This site was chemically mixed. A nanobody, a single antibody domain that binds mainly through three loops (CDR1, CDR2 and CDR3), had to cover a surface where oily and aromatic side chains sat among acids and bases. Oily patches reward close, water-excluding contact, while charged groups lose their water when covered and need polar or oppositely charged partners in return. The binder had to meet both demands at once.

The target was a YCII-related domain-containing protein from Flaviesturariibacter, perhaps one domain of a longer chain. The structures and the effects on binding described here all came from computer prediction, not from laboratory tests.

Target sequence: MFLINLTYRVAPDEVDRHLDAHRVFLERGYADGHFICSGPKAPRTGGIILARGDYDSIMRLIAEDPFYVHSVAEYHLQEFQPTMWAKGFDLTPGPSPGGEG
Starting nanobody sequence: QVQLVESGGGLVQPGGSLRLSCAASRSISDFDLVGWYRQAPGKERESVASHTRRGSPKYADSVKGRFTISRDNAKNTVYLQMNSLKPEDTAVYYCTTLGGRRGSSSWGQGTQVTVSS

Computed backbone of the complex, before any changes:
């Protein structure tokens, strides 16, 4: 699994100009079963995407992000192998849209 | 912040070859993905070739078998060998990086490739 840490390099109003396109990108990642959850950081200096899949698939998916193409954010990828999770926890594709990540 | 400088573009006849170079200000082995994108007039920027740190190169269908991405970690340079060039390959070509230790993503200023008889 991967924790994808986005750090904005532009002002919030510039981020907002690309946010709708970024959400379309997120929707594709959720539909493909790669994205588990995502959201803005607190404070709003970036976003986090929790993803599953192989390294090459995840990197190529991120490369389609409008935030990458338009230089809105920097991306730090942390791979980890989950060995524990909440009892009855089920990360199925298709969490609520309208988030930020 | 990494700086990327493309070179090697130019005017070439159909069927010709060019080799693009992208010099990076930091080690390219630190990035999760390096790649080449292109933008033709009036079109959106599109992926041409990419190489992940752990994986094999990937290419757009329109360039498979004609273009080869490579890198020289000792020189901090990414290359795009372009063979059998067609007029449809005319575009500004951009070098790009994604991810890595500091999470840096970057784009070069671009180099023009014009394929015309």
């Amino acid at each position: 699994m991967f924790l994808i840490n986005l750090t904005y390099r532009v002002a919030p109003d510039e981020v907002d100009r690309h946010l709708d396109a970024h959400r379309v990108f997120l929707e594709r990642g959720y539909a493909d079963g790669h994205f588990i959850c995502s959201g803005p950081k607190a404070p709003r200096t970036g976003g986090i995407i929790l993803a599953r899949g192989d390294y090459d698939s995840i990197m190529r998916l991120i490369a389609e992000d409008p935030f990458y193409v338009h230089s809105v954010a920097e991306y730090h990828l942390q791979e980890f192998q989950p060995t524990m999770w909440a009892k009855g926890f089920d990360l199925t594709p298709g969490p609520s849209p309208g988030g930020e990540g | 912040q990494v700086q990327l400088v493309e070179s090697g573009g130019g005017l070439v006849q159909p069927g010709g070859s060019l080799r693009l170079s992208c010099a990076a200000s930091r080690s390219i082995s630190d990035f999760d993905l390096v790649g080449w994108y292109r933008q033709a007039p009036g079109k959106e920027r599109e992926s041409v070739a990419s190489h992940t740190r752990r994986g094999s190169p990937k290419y757009a269908d329109s360039v498979k078998g004609r273009f080869t991405i490579s890198r020289d970690n000792a020189k901090n340079t990414v290359y795009l060998q372009m063979n059998s060039l067609k007029p449809e390959d005319t575009a500004v070509y951009y070098c790009t990086t994604l991810g890595g230790r500091r999470g840096s993503s970057s784009w070069g200023q671009g180099t023009q490739v014009t394929v015309s008889s």

In the starting model, the nanobody's CDR2 lay near the target's D56 and R60, while CDR3 ran past the target's Y68 and Y75. Each variant below was built on the incumbent, the best design up to that point, and replaced it only if it ranked higher.

## Variant 1: D32E, R102P, S105N

In CDR1, the binder's D32 hydrogen-bonded to the target's Y55 and packed against Y55 and M59. In CDR3, R102 had no steady partner, while S105 hydrogen-bonded to R9 and to the backbone of A73 and lay against Y68. The three substitutions together brought a predicted loss, and the incumbent stayed. The model gave no reliable placement for the new side chains, so the loss could not be assigned to any one of them.

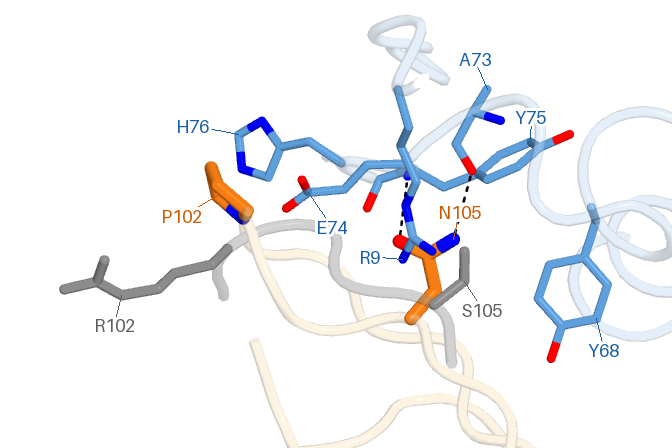
This close-up showed S105N and R102P near the target's R9, Y68, A73 and E74, with the old side chains in gray, the new ones in orange and the target in blue. Here and below, any dashes link polar atoms that lie close in one sampled model; the text counts only contacts that most of the models share.

## Variant 2: T52H, R54K, G100Y, G103V

CDR2's T52 hydrogen-bonded to the target's D56, and R54 formed a salt bridge with E79 and packed on Y55. In CDR3, G100 came only near H76, while G103 paired backbone to backbone with Y75. This variant was far less likely to bind, by the model, and was not carried forward. With no trustworthy pose and four simultaneous changes, the cause stayed open.

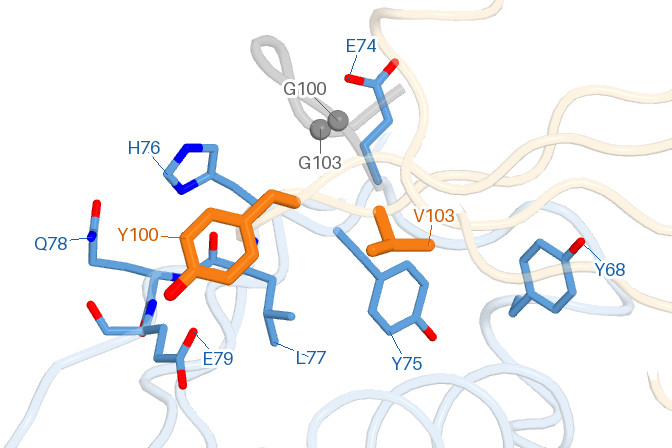
G103V and G100Y were drawn near the target's Y68, Y75, H76 and L77, with the variant laid onto the earlier design's pose.

## Variant 3: G55A, T96F, L98E, G99R

The binder's L98, in CDR3, sat in an oily pocket made by the target's I62, A63, Y68 and Y75. T96 hydrogen-bonded to Y68, and G55 and G99 had only slight contact with D56 and Y75. The combination was predicted to be very harmful, so the incumbent remained. No dependable new contacts emerged. L98E put a negative charge where a greasy side chain had been, a plausible contributor, but the other three changes could not be cleared.

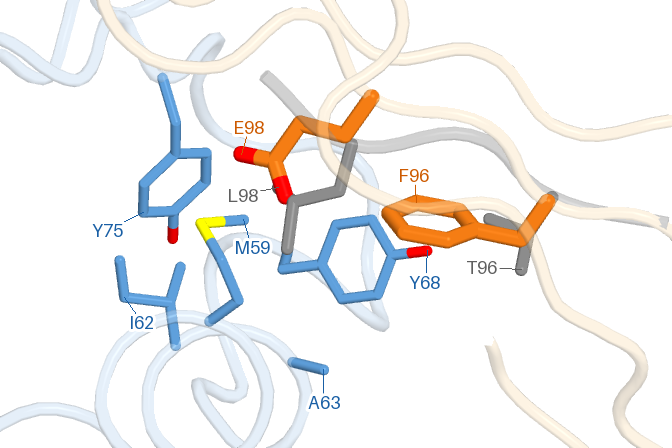
L98E and T96F were drawn beside the target's M59, I62, A63, Y68 and Y75, with the variant laid onto the earlier design's pose.

## Variant 4: G55R

Glycine 55, in CDR2, had no side chain and only grazed the target's D56. Arginine there was expected to make a weaker binder, and the incumbent was kept. Since this was a single substitution, the loss belonged to it. An arginine might have been expected to suit acidic D56, but the model placed it nowhere with confidence. Its bulk may have been the difficulty, though no contacts confirmed that.

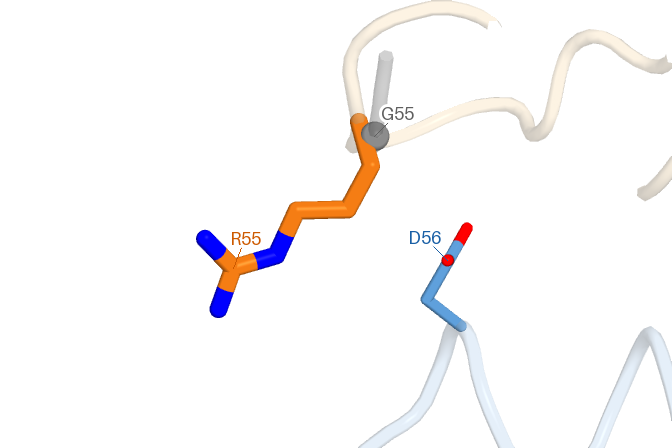
The close-up showed G55R facing the target's D56.

## Variant 5: L98W, G103V, S104Y

L98 still filled the oily pocket, G103 still paired with the backbone of Y75, and S104 had only slight contact with E74 and Y75. Together, these three CDR3 substitutions were predicted to boost binding, and the variant became the new incumbent.

The binder's pose shifted. W98 packed on the target's M59, I62, Y68 and L77 and hydrogen-bonded to Y55. V103 kept the backbone pairing and added contact with Y68. Y104 lay against R9, S71, A73 and E74 and hydrogen-bonded to the backbone of S71. Some older contacts disappeared, including a backbone hydrogen bond from D32 to Y55. The larger aromatic side chains probably covered more of the mixed surface, but the shares of the three changes were not separated here.

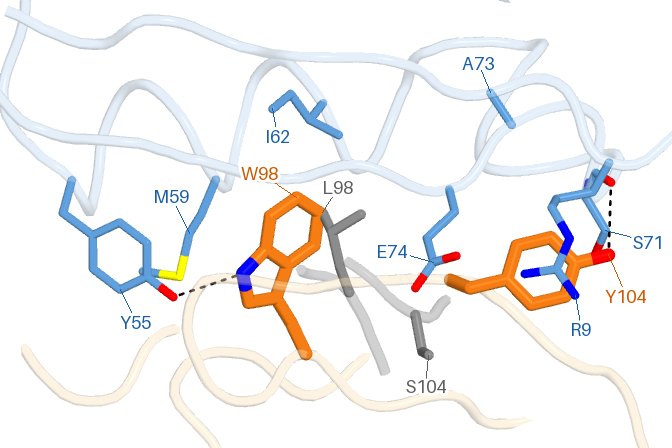
L98W and S104Y were shown among the target's Y55, M59, I62, S71, A73 and E74.

## Variant 6: T52S, K58F, S105A

In the new pose, T52 hydrogen-bonded to the target's D56 and R60, K58 formed a salt bridge with E64, and S105 hydrogen-bonded to S71 and to the backbone of Y68. Changing all three gave a predicted loss, and the incumbent held. S52 kept only a slight contact with D56. F58 packed on R60 but could not replace the salt bridge, while A105 kept its packing on Y68 and its backbone hydrogen bond to S71. The lost charge pairing at 58 was a reasonable suspect, not a proven one.

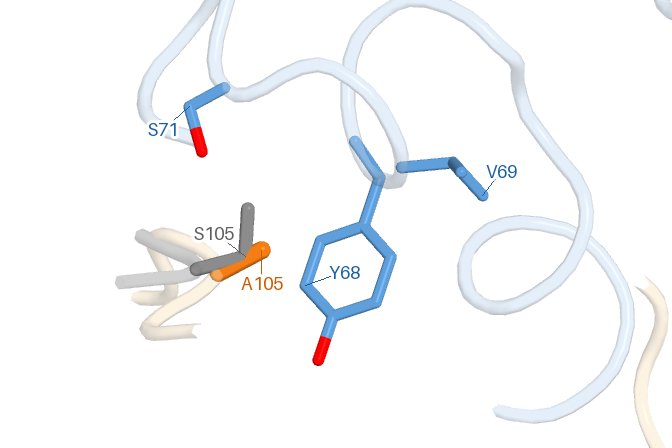
S105A was shown beside the target's Y68, V69 and S71.

## Variant 7: V103G

V103 packed on the target's Y68 while its backbone paired with Y75. Returning this one position to glycine was predicted to diminish binding greatly, so valine stayed. The model offered no firm new pose. Glycine removed the nonpolar side chain that had rested on Y68, which may explain part of the drop. In this background, at least, valine was clearly preferred.

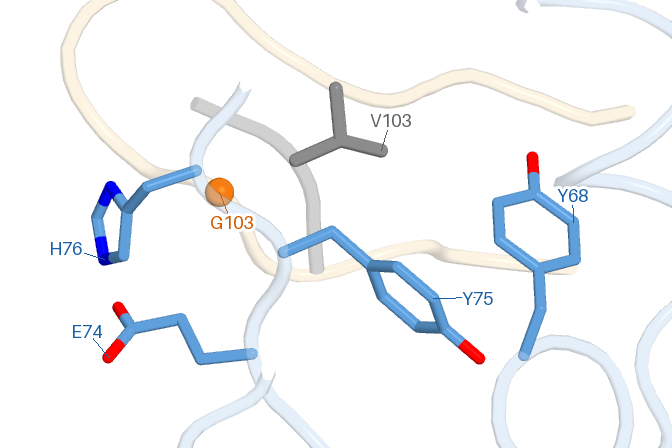
V103G was shown near the target's Y68, E74, Y75 and H76.

## Variant 8: W98F

This substitution exchanged one aromatic side chain for a smaller one. W98 had hydrogen-bonded to the target's Y55 and packed on M59, I62, Y68 and L77. The result was a predicted loss, and tryptophan was retained. F98 still packed on M59, I62 and Y68, and picked up A63, but it lost L77 and the hydrogen bond. Nearby, the binder's R101 also let go of Y55 and its packing on L77. Phenylalanine was probably too small, and lacked the polar group, to do the whole of tryptophan's job.

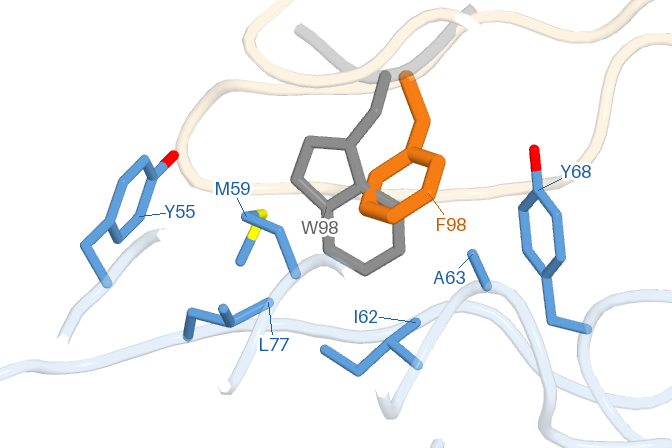
W98F was shown among the target's Y55, M59, I62, A63, Y68 and L77.

## Variant 9: R101S

R101, in CDR3, hydrogen-bonded to the target's Y55, packed on Y55 and L77, and paired backbone to backbone with L77. With serine, the design was less likely to bind, by the model, and the incumbent was unchanged. Only the backbone pairing survived. Serine was likely too short to recover the contacts made by arginine's long side chain.

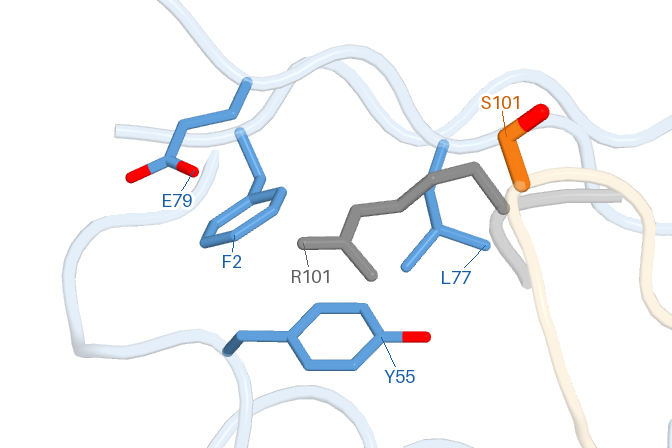
R101S was shown near the target's F2, Y55, L77 and E79.

## Variant 10: G55D, S56T, R102Q, S106D

G55 came slightly near D56 and R60, S56 hydrogen-bonded through its backbone to R60, R102 formed a salt bridge with the target's E74, and S106 had slight contact with S71. The four substitutions brought a large predicted loss and were dropped. D55 gained a salt bridge with R60 but sat close to D56, an acid beside an acid. T56 kept its backbone bond, while Q102 lost the salt bridge with E74. Unfavorable charge changes probably contributed, though no single change could be blamed.

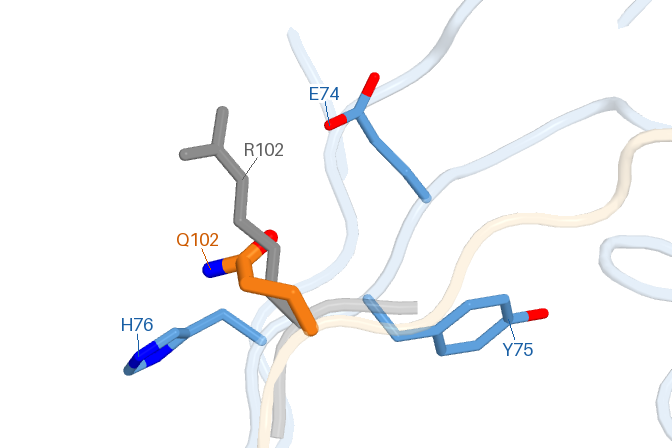
R102Q was shown near the target's E74, Y75 and H76.

## Variant 11: Y104H

Y104 packed on the target's R9, S71, A73 and E74, and its side chain hydrogen-bonded to the backbone of S71. Histidine there was predicted to be very harmful, and tyrosine stayed. Without a reliable pose, the lost contacts could not be traced. Histidine's smaller, more polar ring may have covered this patch less well.

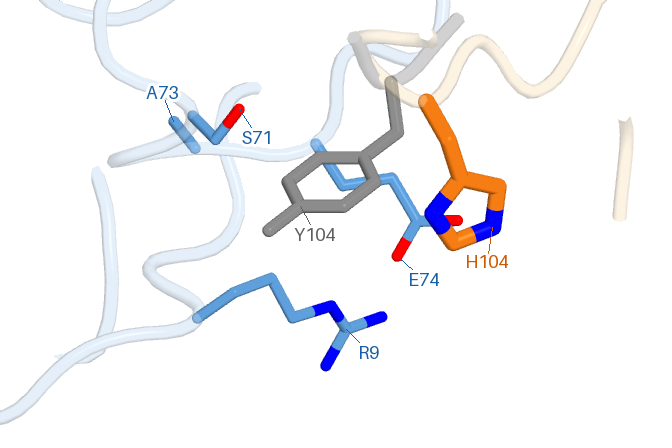
Y104H was shown near the target's R9, S71, A73 and E74.

## Variant 12: P57S, W98G, Y104L

P57 made slight contact with R60, while W98 and Y104 held the broad aromatic contacts already described. Altering all three was expected to yield a far weaker binder, and the incumbent stood. No new contacts could be read with confidence. W98G and Y104L both removed aromatic rings, a likely contributor given the single-substitution losses at these positions, but the effect of P57S remained unknown.

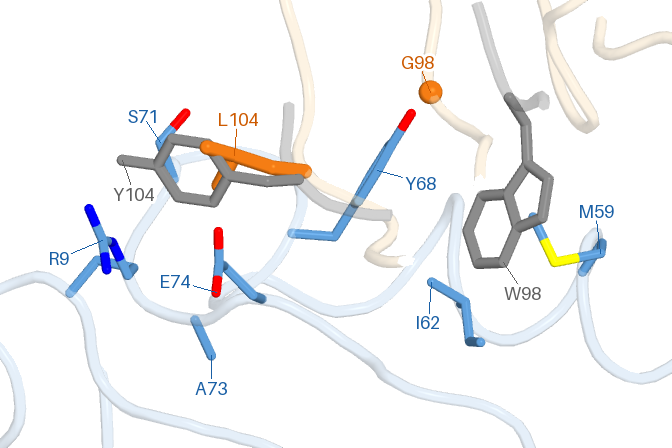
W98G and Y104L were shown among the target's M59, I62, Y68, S71 and A73.

## Variant 13: T52S, R54K, G55T, S105A

T52 hydrogen-bonded to the target's D56 and R60, and R54 and G55 had only slight contacts in that area. S105 hydrogen-bonded to S71 and to the backbone of Y68. Taken together, these substitutions were predicted to be helpful, and the variant became the incumbent.

S52 kept both hydrogen bonds, and T55 added its own to D56 and R60. K54 remained at the edge, and A105 kept its packing on Y68 and its backbone bond to S71. V103 lost its packing on Y68, so that contact was not essential to a good ranking. The extra polar contacts from T55 may have helped, but its share was not isolated. T52S and S105A had also appeared in the losing variant 6, so neither was ruinous in every setting.

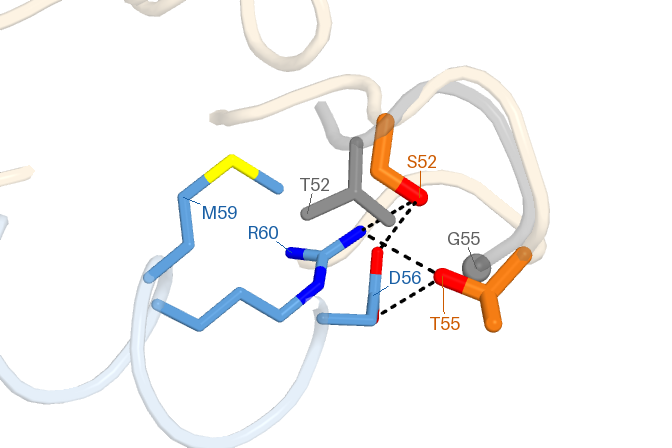
T52S and G55T were shown near the target's D56, M59 and R60.

## Variant 14: S52F

S52 now hydrogen-bonded to both D56 and R60. Phenylalanine in its place gave a large predicted loss, and serine was kept. F52 packed on M59 and R60 but made neither hydrogen bond. Its nonpolar ring probably could not satisfy the charged pair that serine had served.

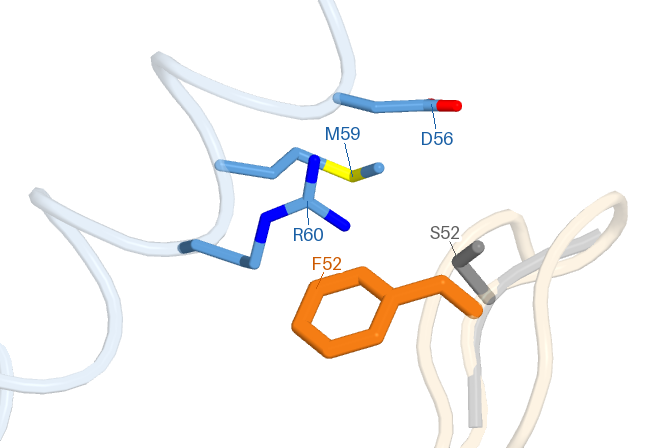
S52F was shown near the target's D56, M59 and R60.

## Variant 15: D32G, L33A, S56T, A105V

D32 hydrogen-bonded to Y55 and packed on Y55 and M59, L33 packed on M59, S56 had slight contact with R60, and A105 lay against Y68. The set was predicted to diminish binding severely, leaving the incumbent in place. The model found no dependable pose. D32G and L33A together stripped away much of CDR1's side-chain contact, a possible cause that the other two changes kept uncertain.

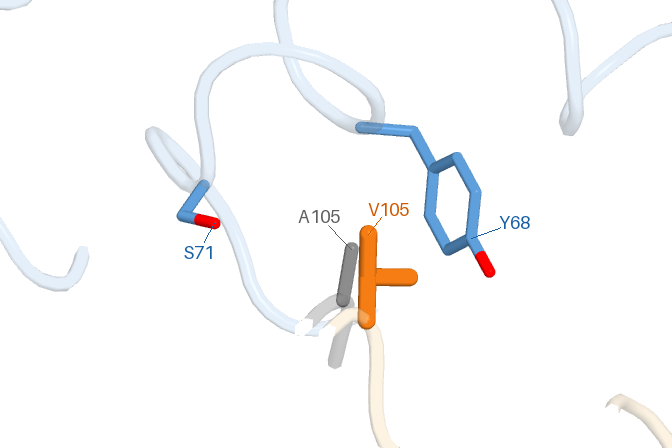
A105V was drawn near the target's Y68 and S71, with the variant laid onto the earlier design's pose.

## Variant 16: S56G

S56, in CDR2, had only slight contact with the target's R60. Replacing it with glycine brought a predicted gain, and this variant became the incumbent. G56 formed a backbone hydrogen bond to R60, and neighboring T55 now packed on D56. Removing the small side chain may have let the loop settle more closely, an inference consistent with both new contacts.

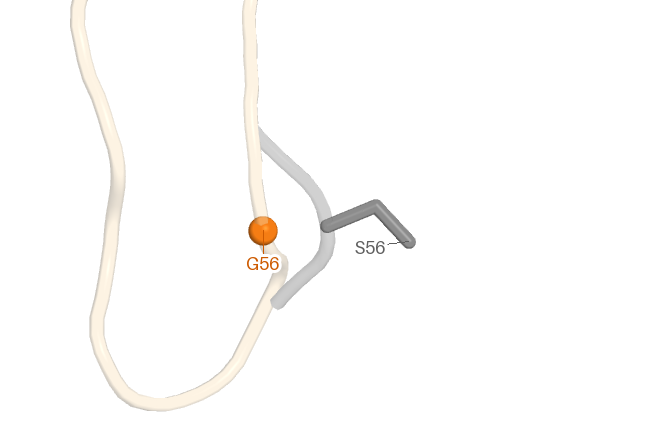
The close-up showed S56G, with no target residue close enough to be drawn.

## Variant 17: L33V, K54T, R101Y

L33 packed on the target's M59 and R60, and K54 had slight contact with D56. R101 packed on Y55 and L77, paired with the backbone of L77, and formed a salt bridge with E79. The three substitutions were predicted to be very harmful, and the incumbent remained. No reliable new pose was available. R101Y removed the positive charge facing E79, which may have mattered, but the changes were not tested apart.

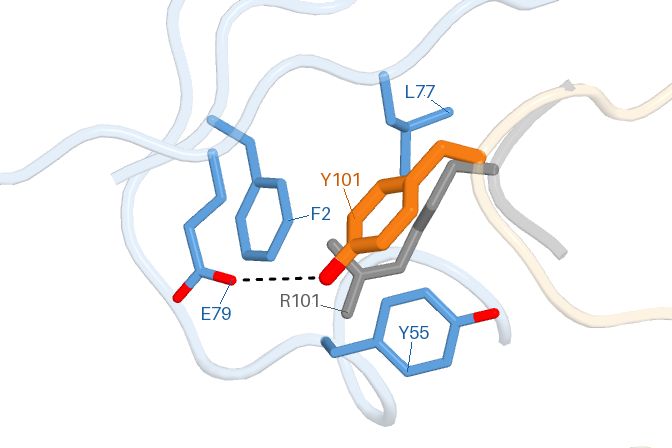
R101Y was shown near the target's F2, Y55, L77 and E79.

## The final design

The overall best was variant 16, predicted to be a far stronger binder than the starting design. It carried T52S, R54K, G55T, S56G, L98W, G103V, S104Y and S105A.

Final nanobody sequence: QVQLVESGGGLVQPGGSLRLSCAASRSISDFDLVGWYRQAPGKERESVASHSRKTGPKYADSVKGRFTISRDNAKNTVYLQMNSLKPEDTAVYYCTTWGGRRVYASWGQGTQVTVSS

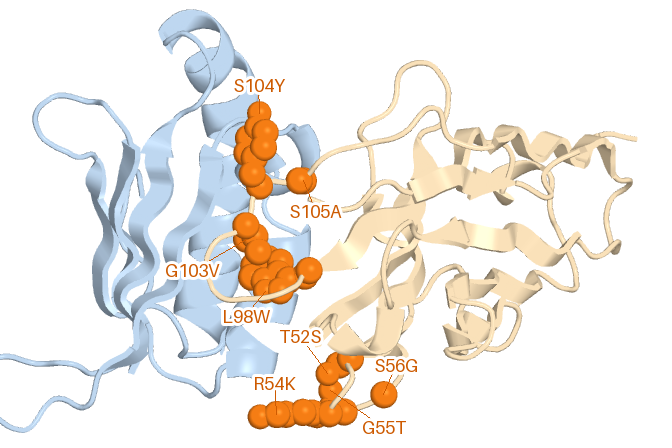
The whole final complex showed the target in pale blue and the binder in pale orange, with the side chains that differed from the start as orange spheres.

## What this target wants from a binder

The predictions favored a CDR3 with broad aromatic contacts. Position 98 called for tryptophan, which covered M59, I62, Y68 and L77 and also hydrogen-bonded to Y55; phenylalanine alone was worse. Position 104 favored tyrosine over histidine, and position 103 favored valine over glycine. Position 101 favored arginine, which reached Y55, L77 and E79; serine alone cost predicted binding.

CDR2 favored small, mostly polar residues around D56 and R60. Serine worked at 52, where phenylalanine did badly. Threonine at 55 was part of a winning set, whereas arginine there lost on its own. Glycine at 56 beat serine directly.

Other lessons were less certain because substitutions came together. D32 and L33 made useful-looking CDR1 contacts, and every set that altered either one lost. K58F also appeared only in a losing set. Alanine at 105 was tolerated in a winning set, while asparagine and valine appeared only in losing ones.

For a new design, the predictions favor keeping the large aromatic residues at 98 and 104 and arginine at 101, and placing compact residues beside D56 and R60. They advise against a bulky nonpolar ring at 52, arginine at 55, or trimming the side chains at 98, 101 and 103.